User: Which surface of this bacterial toxin does the nanobody cover?

Target: MTKLLRFTPAARADLAEIWDYTARNWDMDQADRYLDALHGICLSLAAGDTVSRPVDLRPGIRKARAGSHMAYVREGADTIDVIRILHQRQDVERHL

Starting nanobody: EVQLVESGGGLVQAGGSLRLSCVASGITLGNGRLAWYRQPPGNERDWVATINRYFEKYADSVKGRFTVSRDNAKNTLYLQMNSLEPEDTATYYCWDAKHRIWGQGTLVTVSS

Backbone model:
Amino acid sequence: MTKLLRFTPAARADLAEIWDYTARNWDMDQADRYLDALHGICLSLAAGDTVSRPVDLRPGIRKARAGSHMAYVREGADTIDVIRILHQRQDVERHL
Amino acid sequence: EVQLVESGGGLVQAGGSLRLSCVASGITLGNGRLAWYRQPPGNERDWVATINRYFEKYADSVKGRFTVSRDNAKNTLYLQMNSLEPEDTATYYCWDAKHRIWGQGTLVTVSS
Repeated sequence: MTKLLRFTPAARADLAEIWDYTARNWDMDQADRYLDALHGICLSLAAGDTVSRPVDLRPGIRKARAGSHMAYVREGADTIDVIRILHQRQDVERHL
Repeated sequence: EVQLVESGGGLVQAGGSLRLSCVASGITLGNGRLAWYRQPPGNERDWVATINRYFEKYADSVKGRFTVSRDNAKNTLYLQMNSLEPEDTATYYCWDAKHRIWGQGTLVTVSS
């Protein structure tokens, strides 16, 4: 069963920053496509089609690779809440 | 027939407000990226604002004065323009990035 996918305000801000970076360094069309790809991975998590892993010292939070980023989610019975989308080299403890 | 039609432009005094509408027919705007651009007389088309399913963004020149929004039930993109300045005088166009379609434009004239 597919869970309801939601994005927290922090995750939306992360996506805005990713969009800005990509648009500045390439163009807006590429930024749109990358965000569509990130969204698609989050949809796959909500459908149960993508493997996620627990996050050390963060009970209830899971992570999955999304392009050059990691999606951090809280999985409920009927929902997937995307909490953060951070570059894979970012310090997780500072940003979670 | 596929088209975007802007409306709501006109003559307004500096400091006034206008709300522009962009109604789509023949396509569904959806949650893809939509944008407003403007073309001042004798100049090139400049980006004004963008909206997608996650956020809105604005050019520095309009931040805090303009608000982009959409109503998917009405298949309509909006631009609320407050605290208008003479430098905002331009023809305003909506843009659907997914379908690569421009609107016809609506003229906004802001007088001193």

Advisor: It covers a mostly helical face, where the target's F7, L15, A16, W19 and L35 form a hydrophobic patch bordered by R12, H39 and several aspartates. The binder reaches it mainly through CDR2, with R33 from CDR1. Numbering runs sequentially along each chain, not by an antibody scheme. Every structure and effect on binding here is computed, not measured.

User: The binder's Y54 touches the target's F7, L15 and L35 and hydrogen-bonds to R12 and H39. What does Y54W do?

Advisor: The calculation finds no real difference, so the starting design remains the incumbent, the best so far. Tryptophan lies against R12, L15, L35 and H39 but gives up F7 and both hydrogen bonds. Its larger ring may just offset those losses.

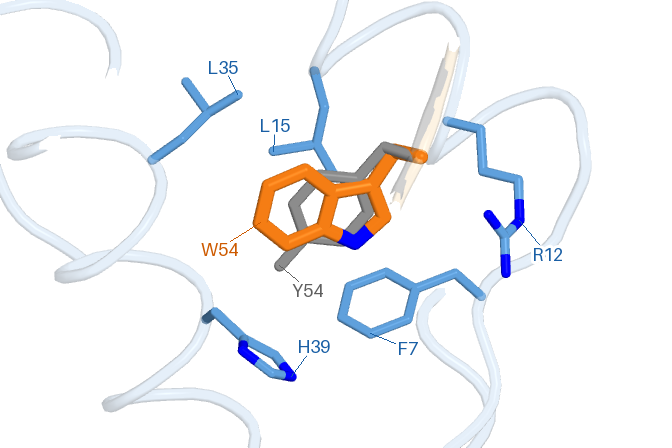
Y54W beside the target's F7, R12, L15, L35 and H39, with the old side chain gray, the new one orange and target residues blue. Here and below, any dashes link polar atoms that lie close in one sampled model; only those that persist from model to model count as bonds in the text.

User: The binder's R53 touches the target's H39 and hydrogen-bonds to it, with a backbone hydrogen bond to R12. What about R53Q?

Advisor: It is favored by the calculation and becomes the incumbent. Glutamine only grazes H39, and the binder's Y54 loses its backbone bond to R12, so the contacts don't explain the gain. Removing a positive charge near the target's R12 may help.

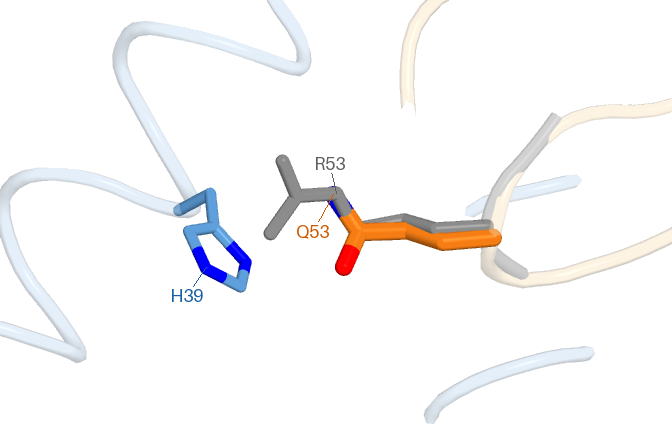
R53Q beside the target's H39.

User: Next door, the binder's F55 rests on the target's L15, A16, W19 and L35. How does F55I fare?

Advisor: It is predicted to destabilize the complex greatly. Isoleucine keeps only W19. It is hydrophobic too, but its short, branched shape probably cannot span the patch as a flat ring does.

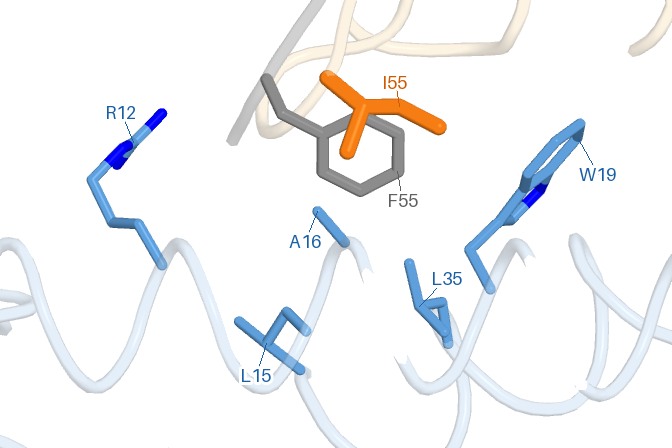
F55I with the target's L15, A16, W19 and L35.

User: The binder's R33 lies against the target's W19, M28 and D32, forming a salt bridge with D32. And R33W?

Advisor: The calculation strongly disfavors it. Tryptophan touches D32, L35 and D36, while the binder's Y54 loses L35. The likely cost is replacing a charge pair with a bulky neutral ring beside two aspartates.

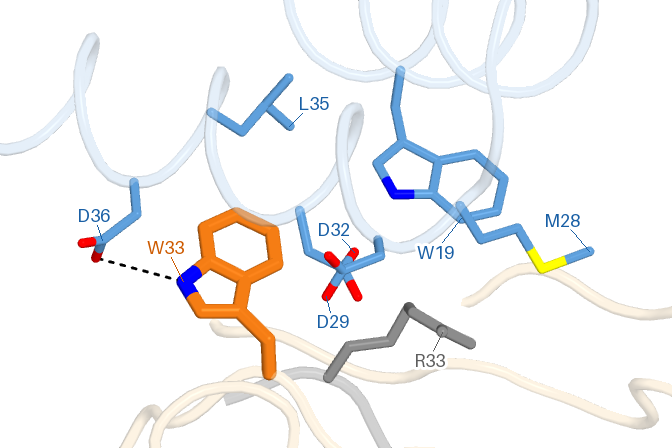
R33W among the target's W19, M28, D32, L35 and D36.

User: In the incumbent, Y54 touches the target's F7, R12, L15, L35 and H39 and hydrogen-bonds to H39. What happens with Y54N?

Advisor: A large destabilization is predicted. Asparagine reaches only R12 and L15. The binder's Q53 gains a hydrogen bond to H39, but that apparently cannot replace a ring covering F7 and L35.

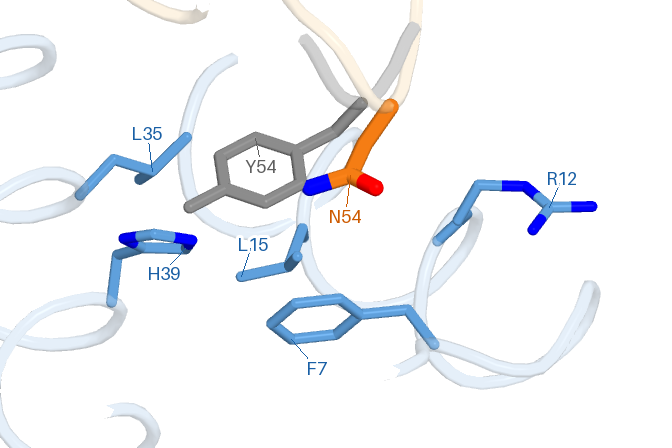
Y54N with the target's F7, R12, L15, L35 and H39.

User: What if F55G removes the binder side chain that covers the target's L15, A16, W19 and L35?

Advisor: That design is heavily disfavored and yields no reliable binding pose, so there are no new contacts to describe. Glycine presumably leaves the patch bare and may loosen the loop.

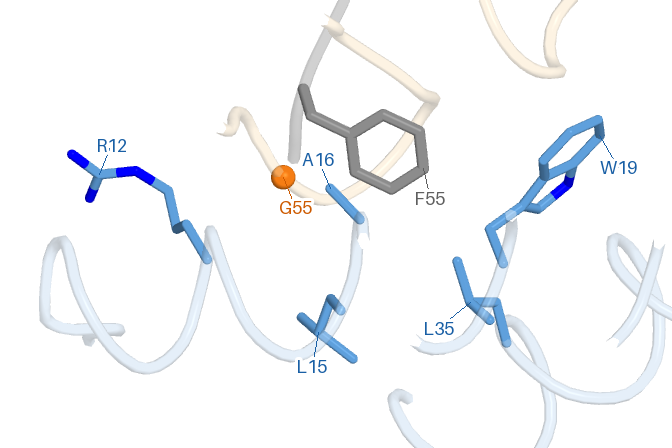
F55G with the target's L15, A16, W19 and L35.

User: Y54 still sits between the target's F7, R12, L15, L35 and H39. What does Y54W do with Q53 beside it?

Advisor: Here it is predicted to stabilize the complex, giving a new incumbent with Q53 and W54. Tryptophan loses the hydrogen bond to H39 but keeps all those neighbors, including F7, which it misses alongside R53. Q53 also gains a backbone hydrogen bond to R12. The value of the larger ring seems to depend on the residue next to it.

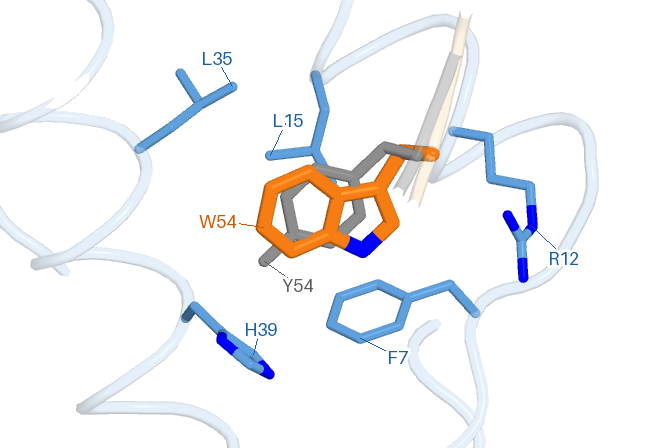
Y54W in the Q53 design, with the target's F7, R12, L15, L35 and H39.

User: The binder's L34, in CDR1, has no lasting contact with the target. What comes of L34Q?

Advisor: The calculation favors it, and Q34 joins the incumbent. Glutamine makes no lasting contact either, so the effect looks indirect, perhaps through loop positioning. The binder's R33 leaves W19 and adds a salt bridge to D36. Its K57 gains a hydrogen bond to the backbone of A16 while packing less on D20, and its R100 loses a salt bridge to D29.

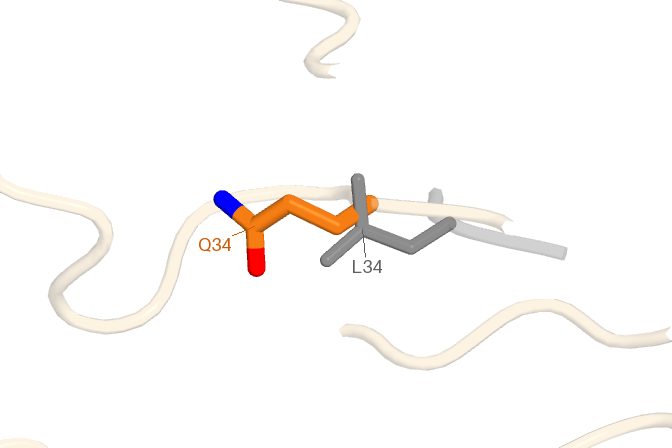
L34Q, with no target residue close enough to be drawn.

User: W54 touches the target's F7, R12, L15, L35 and H39. What does the reversal W54Y do in this design?

Advisor: It is strongly disfavored. Tyrosine recovers the hydrogen bond to H39 but misses L35, and the binder's K57 loses its bond to A16. Hydrophobic reach appears to matter more here than the hydroxyl.

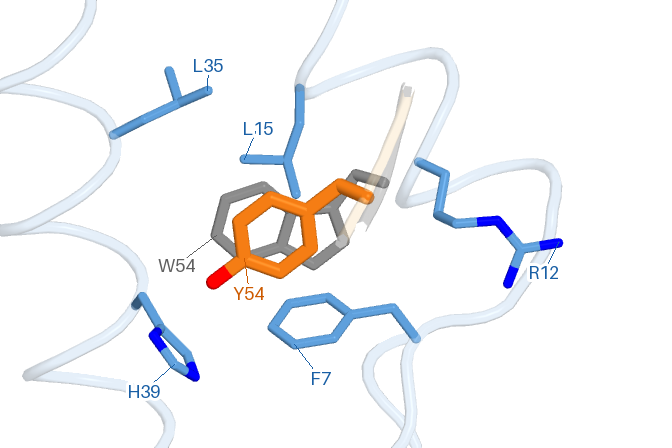
W54Y with the target's F7, R12, L15, L35 and H39.

User: The binder's R33 now forms salt bridges with the target's D32 and D36. What about R33S?

Advisor: The complex is predicted to be much less stable. Serine hydrogen-bonds to W19 and D32, but the pose shifts and the binder's framework residue W47 leaves W19 and M28. Short neutral bonds seem a poor substitute for an arginine spanning both acids.

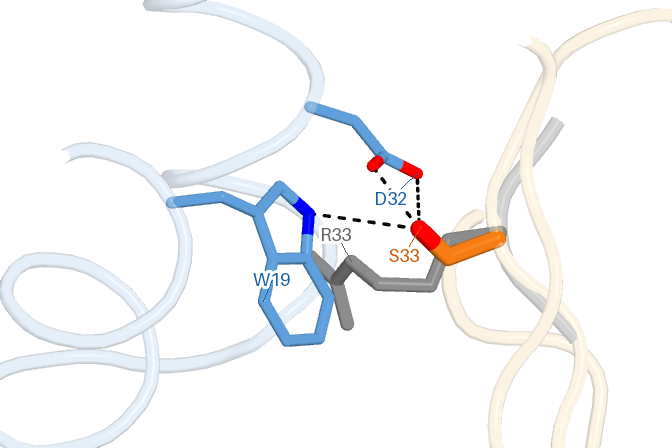
R33S with the target's W19 and D32, the old binder laid onto the new pose.

User: F55 still covers the target's L15, A16, W19 and L35. How does F55I fare with W54 and Q34 present?

Advisor: Again the calculation strongly disfavors it. Isoleucine touches only W19, the binder moves, and its R33 loses D36. The other edits evidently don't compensate for the missing ring.

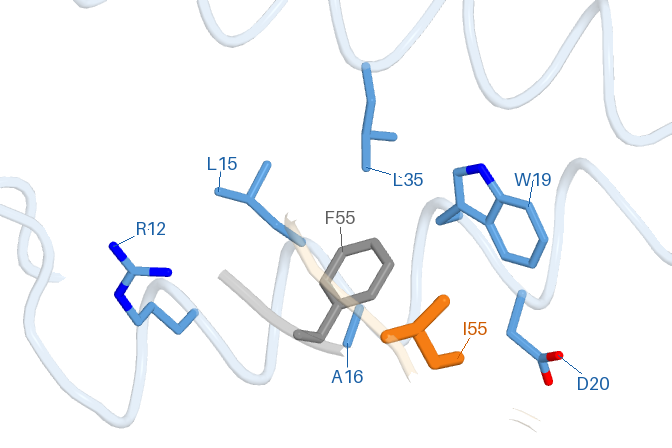
F55I in the Q34 design, with the target's L15, A16, W19 and L35.

User: And F55W, putting a larger ring on that same patch?

Advisor: It is predicted to destabilize the complex severely. Tryptophan keeps the target's A16, W19 and L35 but misses L15, while the binder's R33 loses D36 and its W47 loses W19. The extra bulk probably seats poorly and disturbs the neighbors.

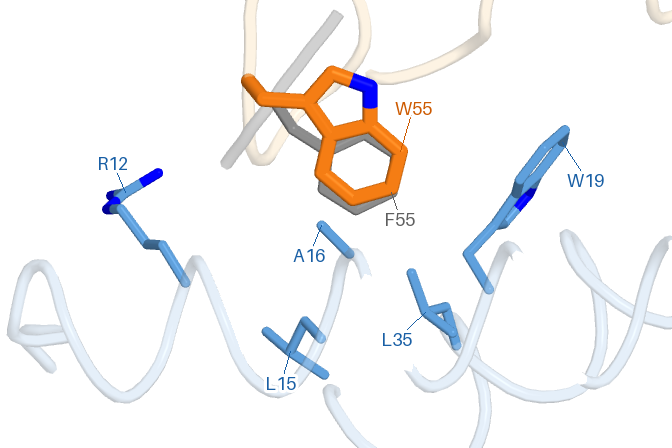
F55W with the target's L15, A16, W19 and L35.

User: The target's D20 lies near the A16 and W19 that F55 touches. What does F55R do?

Advisor: It is disfavored by a wide margin. Arginine touches A16 and forms a salt bridge with D20, but abandons L15, W19 and L35 as the pose shifts. A charge pair at the edge apparently cannot pay for uncovering the hydrophobic center.

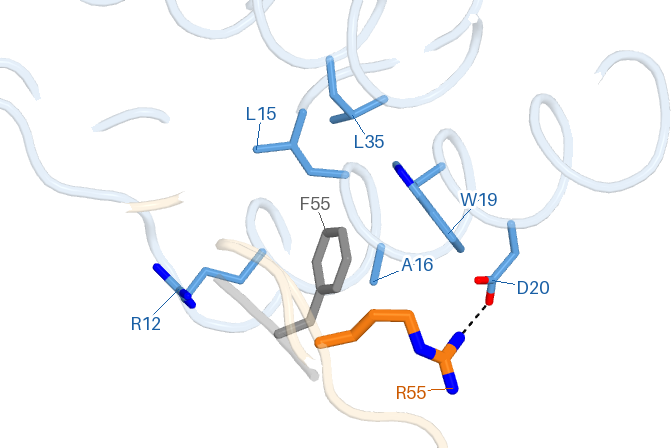
F55R with the target's L15, A16, W19, D20 and L35.

User: What about F55P, exchanging the ring on the target's L15, A16, W19 and L35 for proline?

Advisor: The calculation weighs heavily against it and finds no dependable pose. Proline has little reach and constrains the backbone, either of which could spoil the fit of CDR2.

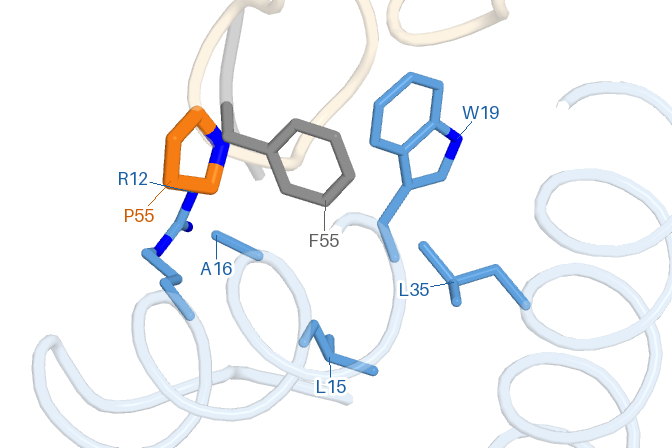
F55P laid onto the earlier design's pose, with the target's L15, A16, W19 and L35.

User: Back at the binder's R33, paired with the target's D32 and D36, what does R33F give?

Advisor: It is predicted to destabilize the complex, though less drastically than serine. Phenylalanine touches D32, L35, D36 and H39, and the binder's K57 loses A16. The added packing may partly offset the lost salt bridges, but tryptophan's poor result suggests that a ring alone is no remedy.

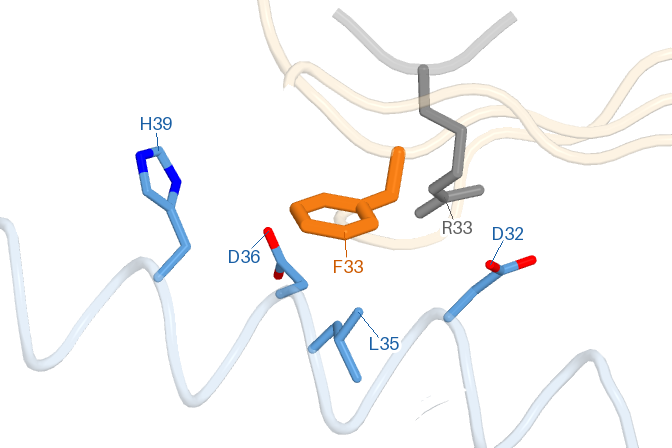
R33F with the target's D32, L35, D36 and H39.

User: F55Y adds a hydroxyl to the binder ring lying on the target's L15, A16, W19 and L35. What follows?

Advisor: The design is strongly disfavored, with no trustworthy pose. That leaves no contacts to explain it, though the hydroxyl might lack room or a polar partner among these hydrophobic residues.

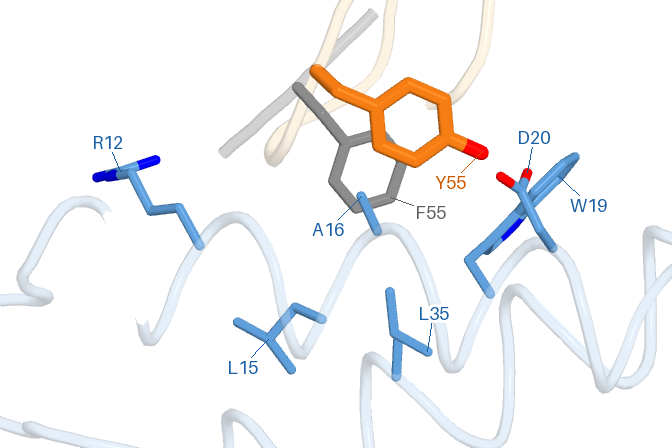
F55Y with the target's L15, A16, W19, D20 and L35.

User: The binder's K57 touches the target's A16 and W19, hydrogen-bonds to the A16 backbone and forms a salt bridge with D20. What does K57Q do?

Advisor: The prediction is a large loss of stability. Glutamine touches W19 and hydrogen-bonds to D20, but loses A16 and the salt bridge. Lysine's length and charge probably let it serve both partners at once.

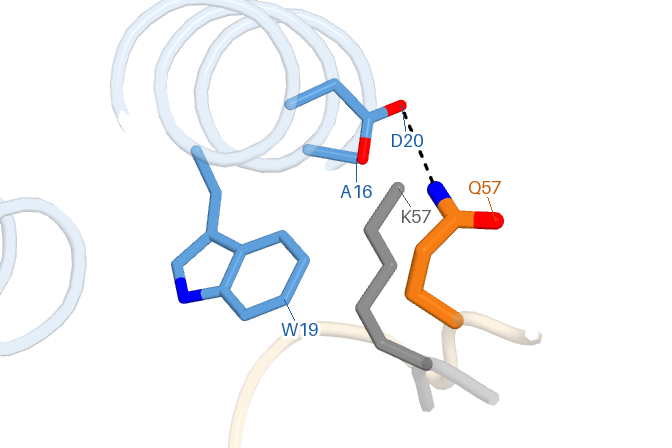
K57Q with the target's A16, W19 and D20.

User: The binder's Q53 now hydrogen-bonds to the target's H39. How does Q53K fare?

Advisor: The calculation disfavors it sharply. Lysine merely brushes R12 and H39, while the binder's W47 loses W19 and its K57 loses the bond to A16. Together with the arginine result, this suggests that positive charge is unwelcome near the target's R12.

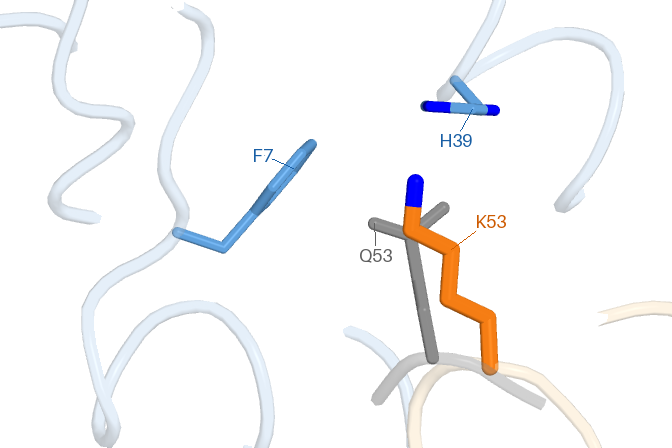
Q53K with the target's F7 and H39.

User: What about F55Q, a neutral polar side chain in place of the ring on the target's L15, A16, W19 and L35?

Advisor: It is disfavored, though less severely than the other replacements there. The pose shifts, and glutamine hydrogen-bonds to D20 and the A16 backbone while leaving L15, W19 and L35. Those bonds may recover a little, but the contacts don't clearly explain the milder penalty.

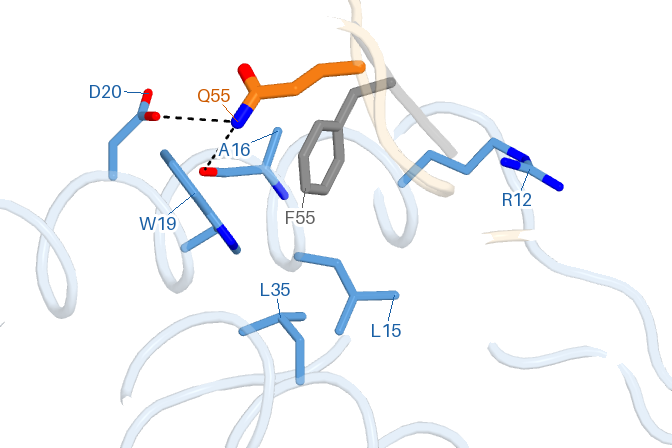
F55Q with the target's L15, A16, W19, D20 and L35.

User: Which design is best overall, and what does this target want from a binder?

Advisor: The best carries L34Q, R53Q and Y54W. The calculation favors it far above the start and models its interface confidently.

Final nanobody: EVQLVESGGGLVQAGGSLRLSCVASGITLGNGRQAWYRQPPGNERDWVATINQWFEKYADSVKGRFTVSRDNAKNTLYLQMNSLEPEDTATYYCWDAKHRIWGQGTLVTVSS

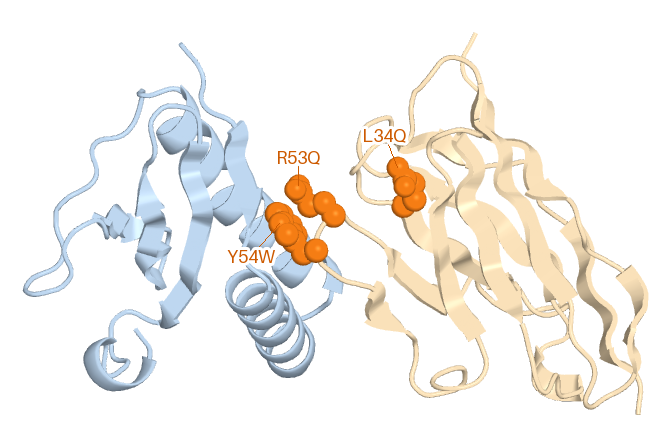
The whole final complex, with the target pale blue, the binder pale orange and the side chains that differ from the start as orange spheres.

The predictions favor an aromatic pair in CDR2. Binder position 55 needs phenylalanine over the target's L15, A16, W19 and L35. Position 54 does best with tryptophan, reaching F7, R12, L15, L35 and H39, once glutamine occupies 53. The binder's W47, never edited, adds packing on W19 and M28.

Around that core, they favor positive charge where it faces the target's acids: the binder's R33 with D32 and D36, and its K57 with D20. Neutral glutamine is preferred at 53, beside the target's H39, and at 34, where it seems to act indirectly.

They argue against removing the charge at 33 or 57, placing one at 53, shrinking the ring at 54, or trading phenylalanine at 55 for anything tried, even another aromatic.